Mutational analysis of a nanobody against a DUF1840 domain-containing protein

The target was a DUF1840 domain-containing protein from Pseudomonadota.

Target sequence: MIITFKSRATADTIMFGDVAKDLLSLMGKAFEPRGIITLEQLPDAIARLREAAERSRAAQRGQPEPDDVDPARAPVPVSLAQRAVPLIEQLERSLRASQPVIWES

Starting nanobody, numbered sequentially along the chain: EVQLQASGGGFVQPGGSLRLSCAASGATASSYDSGWFRQAPGKEREFVSAIGGGGGGGHYYADSVKGRFTISRDNSKNTVYLQMNSLRAEDTATYYCAWVRVFGSTGPYAYWGQGTQVTVSS

The two are predicted to dock like this:
Amino acid sequence: MIITFKSRATADTIMFGDVAKDLLSLMGKAFEPRGIITLEQLPDAIARLREAAERSRAAQRGQPEPDDVDPARAPVPVSLAQRAVPLIEQLERSLRASQPVIWES
Amino acid sequence: EVQLQASGGGFVQPGGSLRLSCAASGATASSYDSGWFRQAPGKEREFVSAIGGGGGGGHYYADSVKGRFTISRDNSKNTVYLQMNSLRAEDTATYYCAWVRVFGSTGPYAYWGQGTQVTVSS
């Protein structure tokens, strides 16, 4: 499925359901077709995603150079940290604007 | 602006094979998660397969197609492929590709191709 995260404070953030499932789990949310991250939950959700993103960046230090340097080396997959960036930004803007974030399929 | 062209559908007998293509313009394939959905008449659209951005990105499959379908990407052609083997009547549907941006700021970053029809019938 495709999951859309919505906030009155931001444009939508859209991702495949498998990606969304991993990010929702990190925020302590069950993977469901529809749900809410309340204003009260936003600070913890942001903190959890940032911590996971930092772990992902730390694990990627020492990875091979991008594929355009050596065709025999495949480029690294898009990391969890990179996938989380748009959602973290949406959550942070929503917190500052006192708006919840919902998701739906 | 990203535009997607899906192709490769057709009529095939059960047990046959088809290869779907989703070619993009205005995008770099490695910056997107890309995938396939299908919709049969009277049914809800369902997920089929996805491939993660970057080289060697993750491969995802719906349980109903695991072992029969293979998703792949050719970054030099900005094209994602779905190789469909051992086709069954239940695979009959309109197949849609979708590309979802994985980097950058918030915004509407999902793009859909027009569907391509796959019909599996004797």

All structures and binding effects described here were computed, and none was measured experimentally.

The first mutant, Gly54Ser in CDR2, was predicted to be tolerated, with no gain. Gly54 had only grazed target Pro75, Val76 and Val78, and the mutant could not be placed reliably. The starting design remained the current lead.

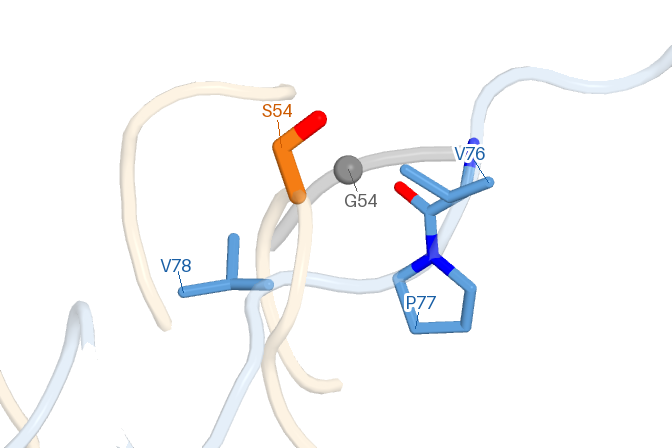
Gly54Ser overlaid on the earlier pose near target Val76, Pro77 and Val78, with the old side chain gray, the new one orange and target residues blue. Only one of the repeated predictions is pictured each time, with dashes for its possible hydrogen bonds; the text counts only contacts that most of the models share.

Ser34Asp in CDR1, with Ser105Asp and Gly107Asn in CDR3, was disfavored by the calculation. Ser34 had made no stable contact, while Ser105 and Gly107 had brushed target Glu89 and Ala11, respectively. An aspartate near Glu89 may have been repelled, but the mutant's pose was too uncertain to tell.

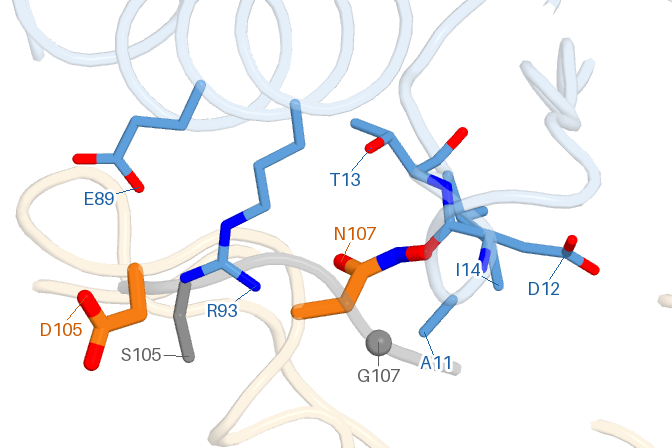
Gly107Asn and Ser105Asp with target Ala11 to Ile14, Glu89 and Arg93.

The combination of Gly55Glu, Gly104Asp and Tyr109Glu came out behind in the prediction. Gly55 had lain lightly against target Pro75 to Pro77 and Gly104 against target Val85 and Pro86, while Tyr109 had no regular partner. Those nonpolar surfaces offered little to a carboxylate, a possible explanation in the absence of a dependable pose.

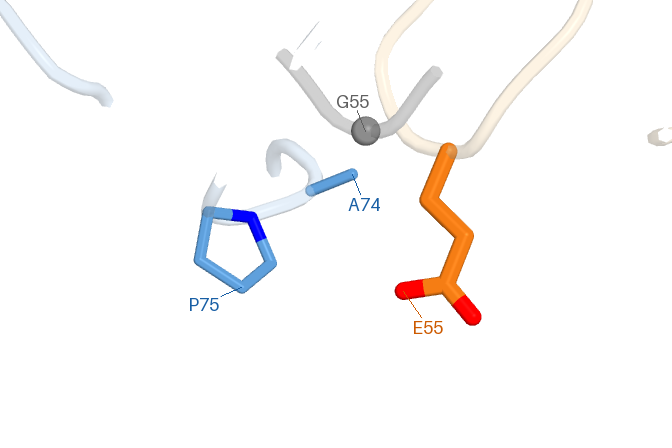
Gly55Glu beside target Ala74 and Pro75.

Val100Leu with Gly107Pro, both in CDR3, left predicted binding about the same. Val100 had lacked a consistent contact and Gly107 had only skimmed target Ala11. No trustworthy pose emerged, and the current lead was kept.

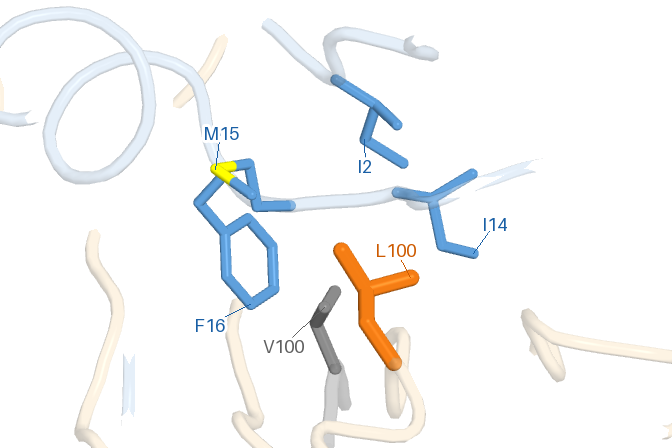
Val100Leu with target Ile2, Ile14, Met15 and Phe16.

Gly52Val, Val100Leu and Tyr109Lys together were predicted to improve binding greatly, and this mutant became the current lead. The pose shifted. In CDR2, Gly52 had just reached target Arg83, whereas Val52 rested on the helical target residue Val19. Leu100 settled against target Ile2, Ile14, Met15 and Phe16, a hydrophobic strand surface well suited to an aliphatic side chain, and Lys109 lightly touched Ile14. Binder Tyr60 gained packing on target Val19 and a hydrogen bond to target Asp22, and binder Pro108 met target Asp12. Nonpolar burial probably contributed, but no single mutation could be credited, and Leu100 had brought no gain when paired with Pro107.

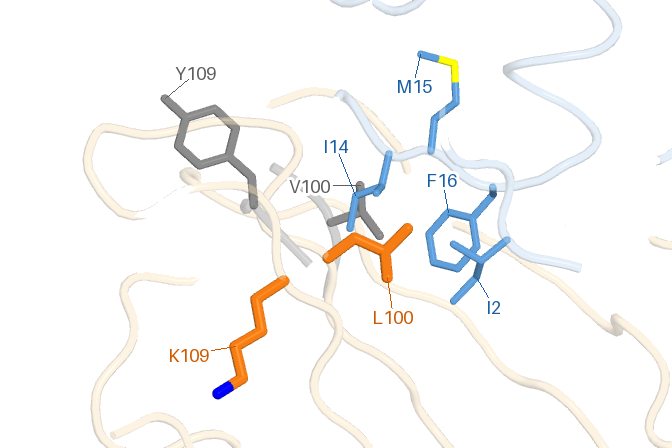
Val100Leu and Tyr109Lys with target Ile2, Ile14, Met15 and Phe16.

Ala98Gly with Phe103Tyr, in CDR3, was expected to hurt. Residue 98 still grazed target Phe16, and Tyr103 lay on target Pro86 as the phenylalanine had. Binder Phe37 lost its contact with target Met1, but the contacts at the mutated positions did not explain the decline.

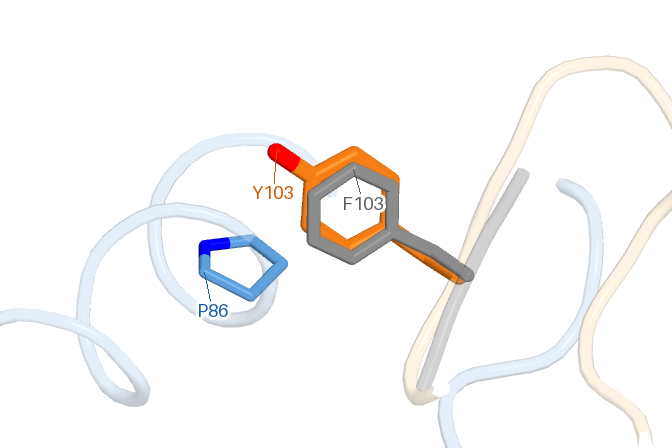
Phe103Tyr against target Pro86.

Gly54Ser, now made on the current lead, was favored by the calculation and carried forward. Where glycine had merely brushed target Gln82, serine formed both backbone and side-chain hydrogen bonds with it, and framework Phe47 of the binder gained contact with target Phe16. The same mutation had been neutral in the starting design, so its value apparently depended on the shifted pose bringing a polar partner within reach.

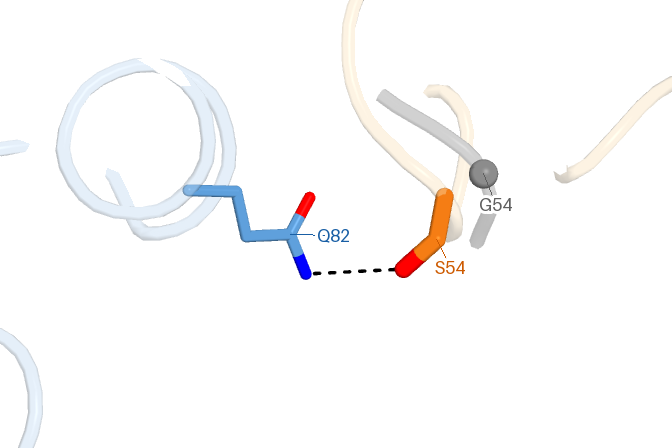
Gly54Ser beside target Gln82.

Val52Phe, Val102Asn and Pro108His were together predicted to be severely damaging. Phe52 kept target Val19 and also reached target Ser79 and Arg83. Val102 had paired backbone to backbone with target Ile14 and leaned on Arg83; Asn102 still bonded to the Ile14 backbone but left the arginine. His108 retained proline's contacts with target Asp12 and Ile14 and added a hydrogen bond to the Asp12 backbone. Binder Phe47 gained target Asp18, but binder Phe37 lost target Ile2, and the backbone bonds from binder Ser54 and Gly58 to target Gln82 and Ser79 disappeared. The large ring at 52 may have displaced CDR2.

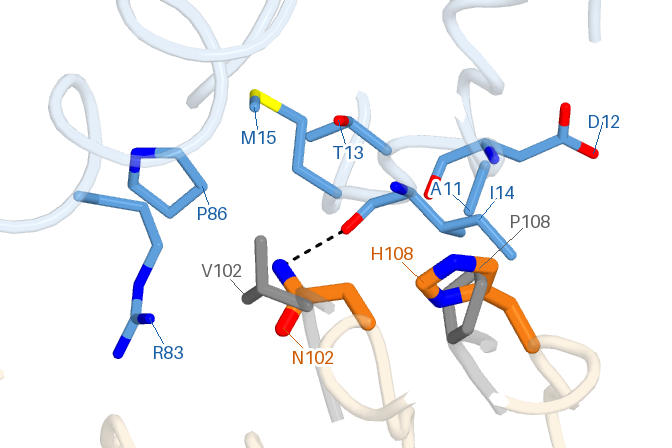
Val102Asn and Pro108His with target Ala11 to Met15, Arg83 and Pro86.

Val52Ile, Leu100Tyr and Arg101Ala came out far behind in the prediction, with no reliable pose. Arg101 had only skimmed target Ile14, but Val52 and Leu100 had been seated on hydrophobic target surfaces. Enlarging both may have spoiled the fit, and tyrosine also brought a hydroxyl to a nonpolar site.

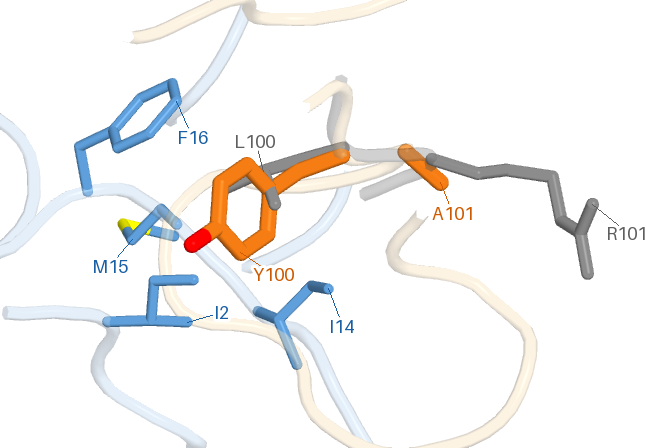
Leu100Tyr and Arg101Ala overlaid on the earlier pose, with target Ile2, Ile14, Met15 and Phe16.

The pair Gly58Val and Val102Ala was predicted to impair binding. In CDR2, Val58 exchanged glycine's backbone hydrogen bond to target Ser79 for contact with target Pro77. Ala102 preserved the backbone pairing with target Ile14 but no longer reached target Arg83. Binder Ser54 also lost its backbone bond to target Gln82, and binder Phe47 parted from target Phe16. The one new contact seemingly could not offset these losses.

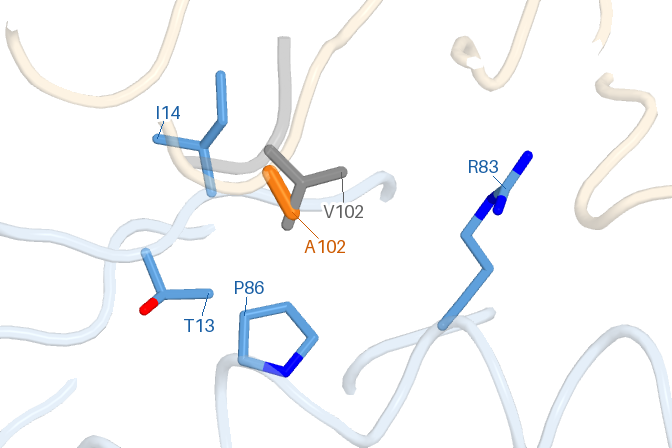
Val102Ala with target Thr13, Ile14, Arg83 and Pro86.

The calculation strongly disfavored Ala50Ser with Gly53Phe and Arg101Val. Ser50 stayed on target Phe16, placing a hydroxyl against the ring, and residue 101 remained marginal at target Ile14. Gly53 had sat lightly by target Ser79, Gln82 and Arg83, whereas Phe53 pressed on Arg83. Binder Val52 moved from target Val19 to Ser79, binder Phe47 moved from target Phe16 to Asp18, and binder Phe37 lost target Ile2. Added bulk at 53 may have levered the nanobody off its hydrophobic contacts.

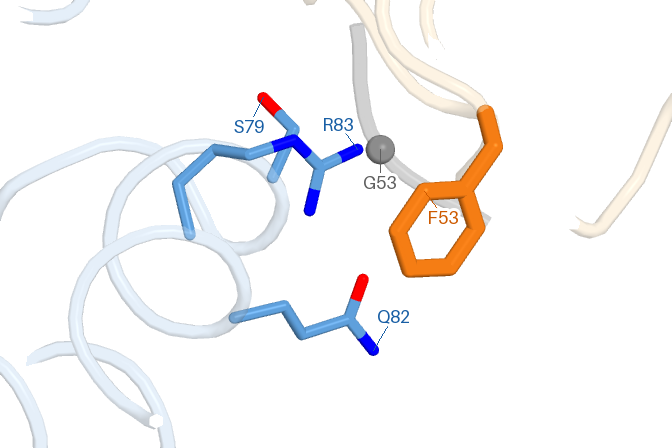
Gly53Phe with target Ser79, Gln82 and Arg83.

Asp33Ile, Ser34Leu and Phe103Asp were expected to hurt. Asp33, in CDR1, had lain against target Phe16 and Arg83 and formed a salt bridge with the arginine. The mutant adopted a different pose, with Ile33 on target Pro43, Asp44 and Ala47. Leu34 lost serine's faint contact with Phe16, and Asp103 grazed target Arg48 instead of covering target Pro86. Removing the charge pair plausibly helped dislodge the nanobody.

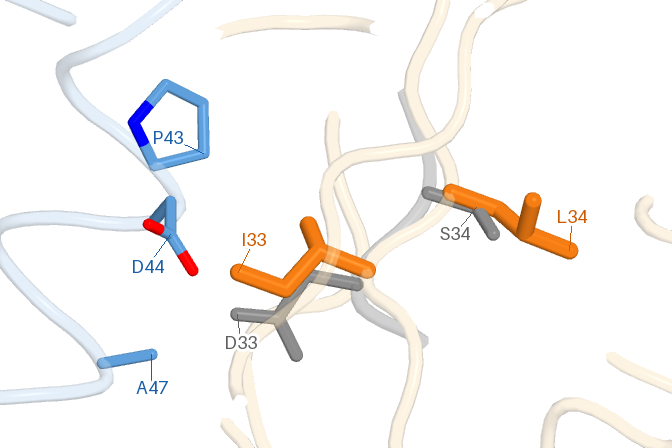
Asp33Ile and Ser34Leu with target Pro43, Asp44 and Ala47, the old binder overlaid on the new pose.

Ala50Ile, Gly58Arg and Lys109Ile were predicted to impair binding severely, and the complex could not be modelled with confidence. Lys109 had been peripheral, but Ala50 had rested on target Phe16 and Gly58 had bonded through its backbone to target Ser79. Such close approaches probably left little room for larger side chains.

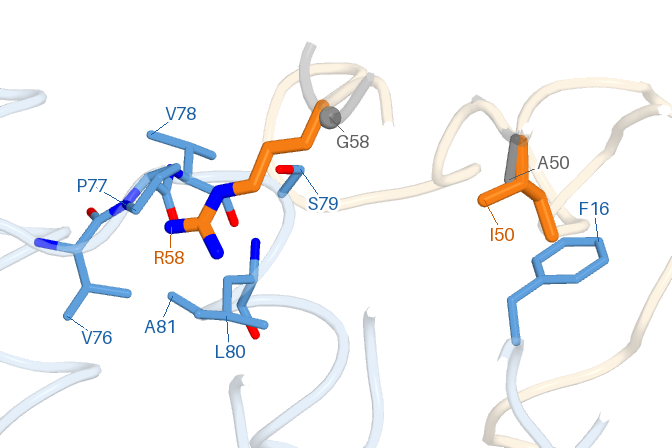
Ala50Ile and Gly58Arg overlaid on the earlier pose, with target Phe16 and Val76 to Ala81.

Asp33Leu with Gly53Ala fell far behind in the prediction. The nanobody again took a different pose, with Leu33 on target Pro43 and Ala53 lacking glycine's light contacts with the target helix. This reinforced the inference that the salt bridge to target Arg83 held the orientation, although the methyl group at 53 could also have interfered.

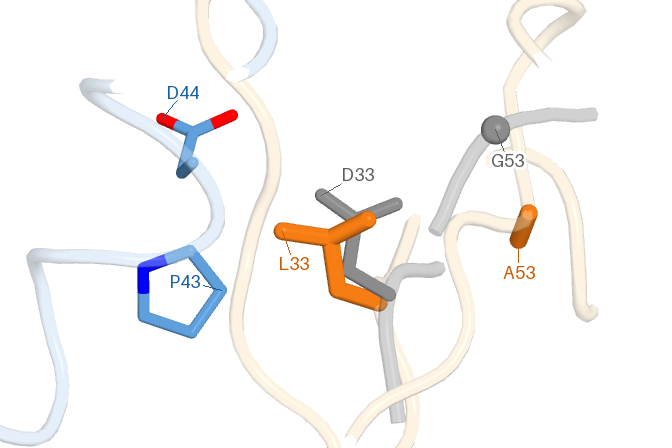
Asp33Leu and Gly53Ala with target Pro43 and Asp44, the old binder overlaid on the new pose.

Gly104Gln with Pro108Gly, in CDR3, was predicted to be advantageous and became the current lead. Gln104 lightly touched target Ala11, where glycine had made no lasting contact. Gly108 traded proline's packing on target Asp12 and Ile14 for a hydrogen bond between its backbone and that of Asp12. Glycine has the amide hydrogen and flexibility that proline lacks, which may explain the gain, though neither mutation was tested alone.

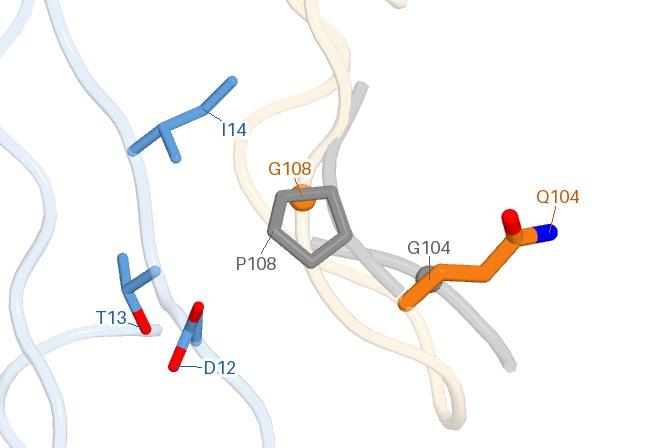
Pro108Gly and Gly104Gln with target Asp12, Thr13 and Ile14.

Asp33Tyr, Leu100Trp and Val102His were strongly disfavored by the calculation, and no credible pose was found. The mutant removed the charge facing target Arg83 and put rings in place of the aliphatic residues at target Ile14 and its neighbors. Either lost charge pairing or crowding could have been responsible.

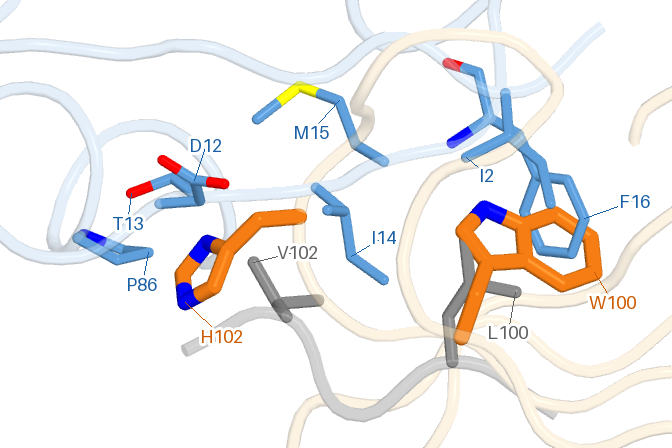
Leu100Trp and Val102His overlaid on the earlier pose, with target Ile2, Asp12 to Phe16 and Pro86.

Gly35Phe with Leu100Phe was expected to hurt greatly and likewise yielded no dependable pose. Gly35, in CDR1, had brushed target Phe16, which Leu100 also contacted. Two new rings probably overfilled this space despite being hydrophobic.

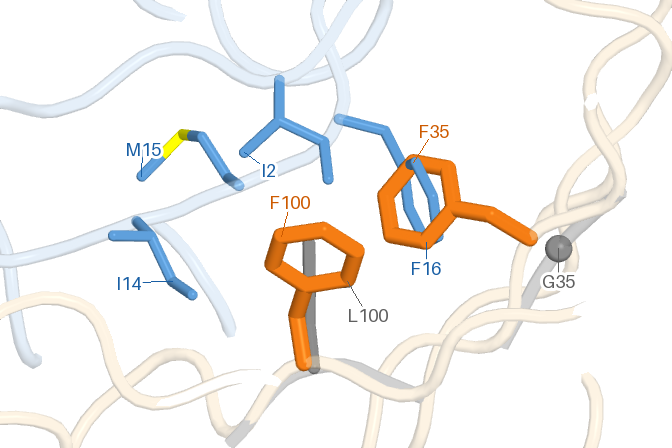
Leu100Phe and Gly35Phe overlaid on the earlier pose, with target Ile2, Ile14, Met15 and Phe16.

The best design carried Gly52Val, Gly54Ser, Val100Leu, Gly104Gln, Pro108Gly and Tyr109Lys. It was predicted to bind far better than the starting nanobody, with a confidently modelled interface.

Final sequence: EVQLQASGGGFVQPGGSLRLSCAASGATASSYDSGWFRQAPGKEREFVSAIVGSGGGGHYYADSVKGRFTISRDNSKNTVYLQMNSLRAEDTATYYCAWLRVFQSTGGKAYWGQGTQVTVSS

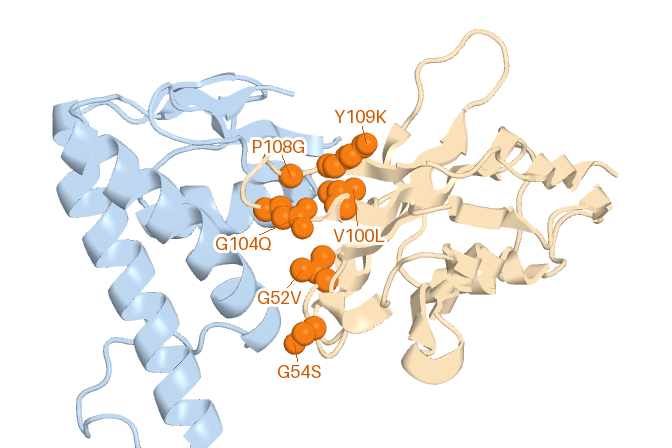
The final complex, with the target pale blue, the binder pale orange and side chains that differ from the start as orange spheres.

Overall, the predictions favored close-fitting nonpolar cover of target Ile2, Ile14, Met15 and Phe16, supplied by binder Leu100, the small Ala50, and framework Phe37, Phe47 and Trp112. At the helices, they favored binder Val52 on target Val19, Tyr60 bonding to target Asp22, Ser54 bonding to target Gln82, and an acidic residue at 33 opposite target Arg83. Backbone hydrogen bonds from binder Gly58, Val102 and Gly108 to target Ser79, Ile14 and Asp12, respectively, completed the interface. The changes to avoid, inferred from mutants with several mutations each, were aromatic residues at binder position 100, added bulk at 35, 50, 52, 53 or 58, replacement of Val102, and loss of the charge at 33.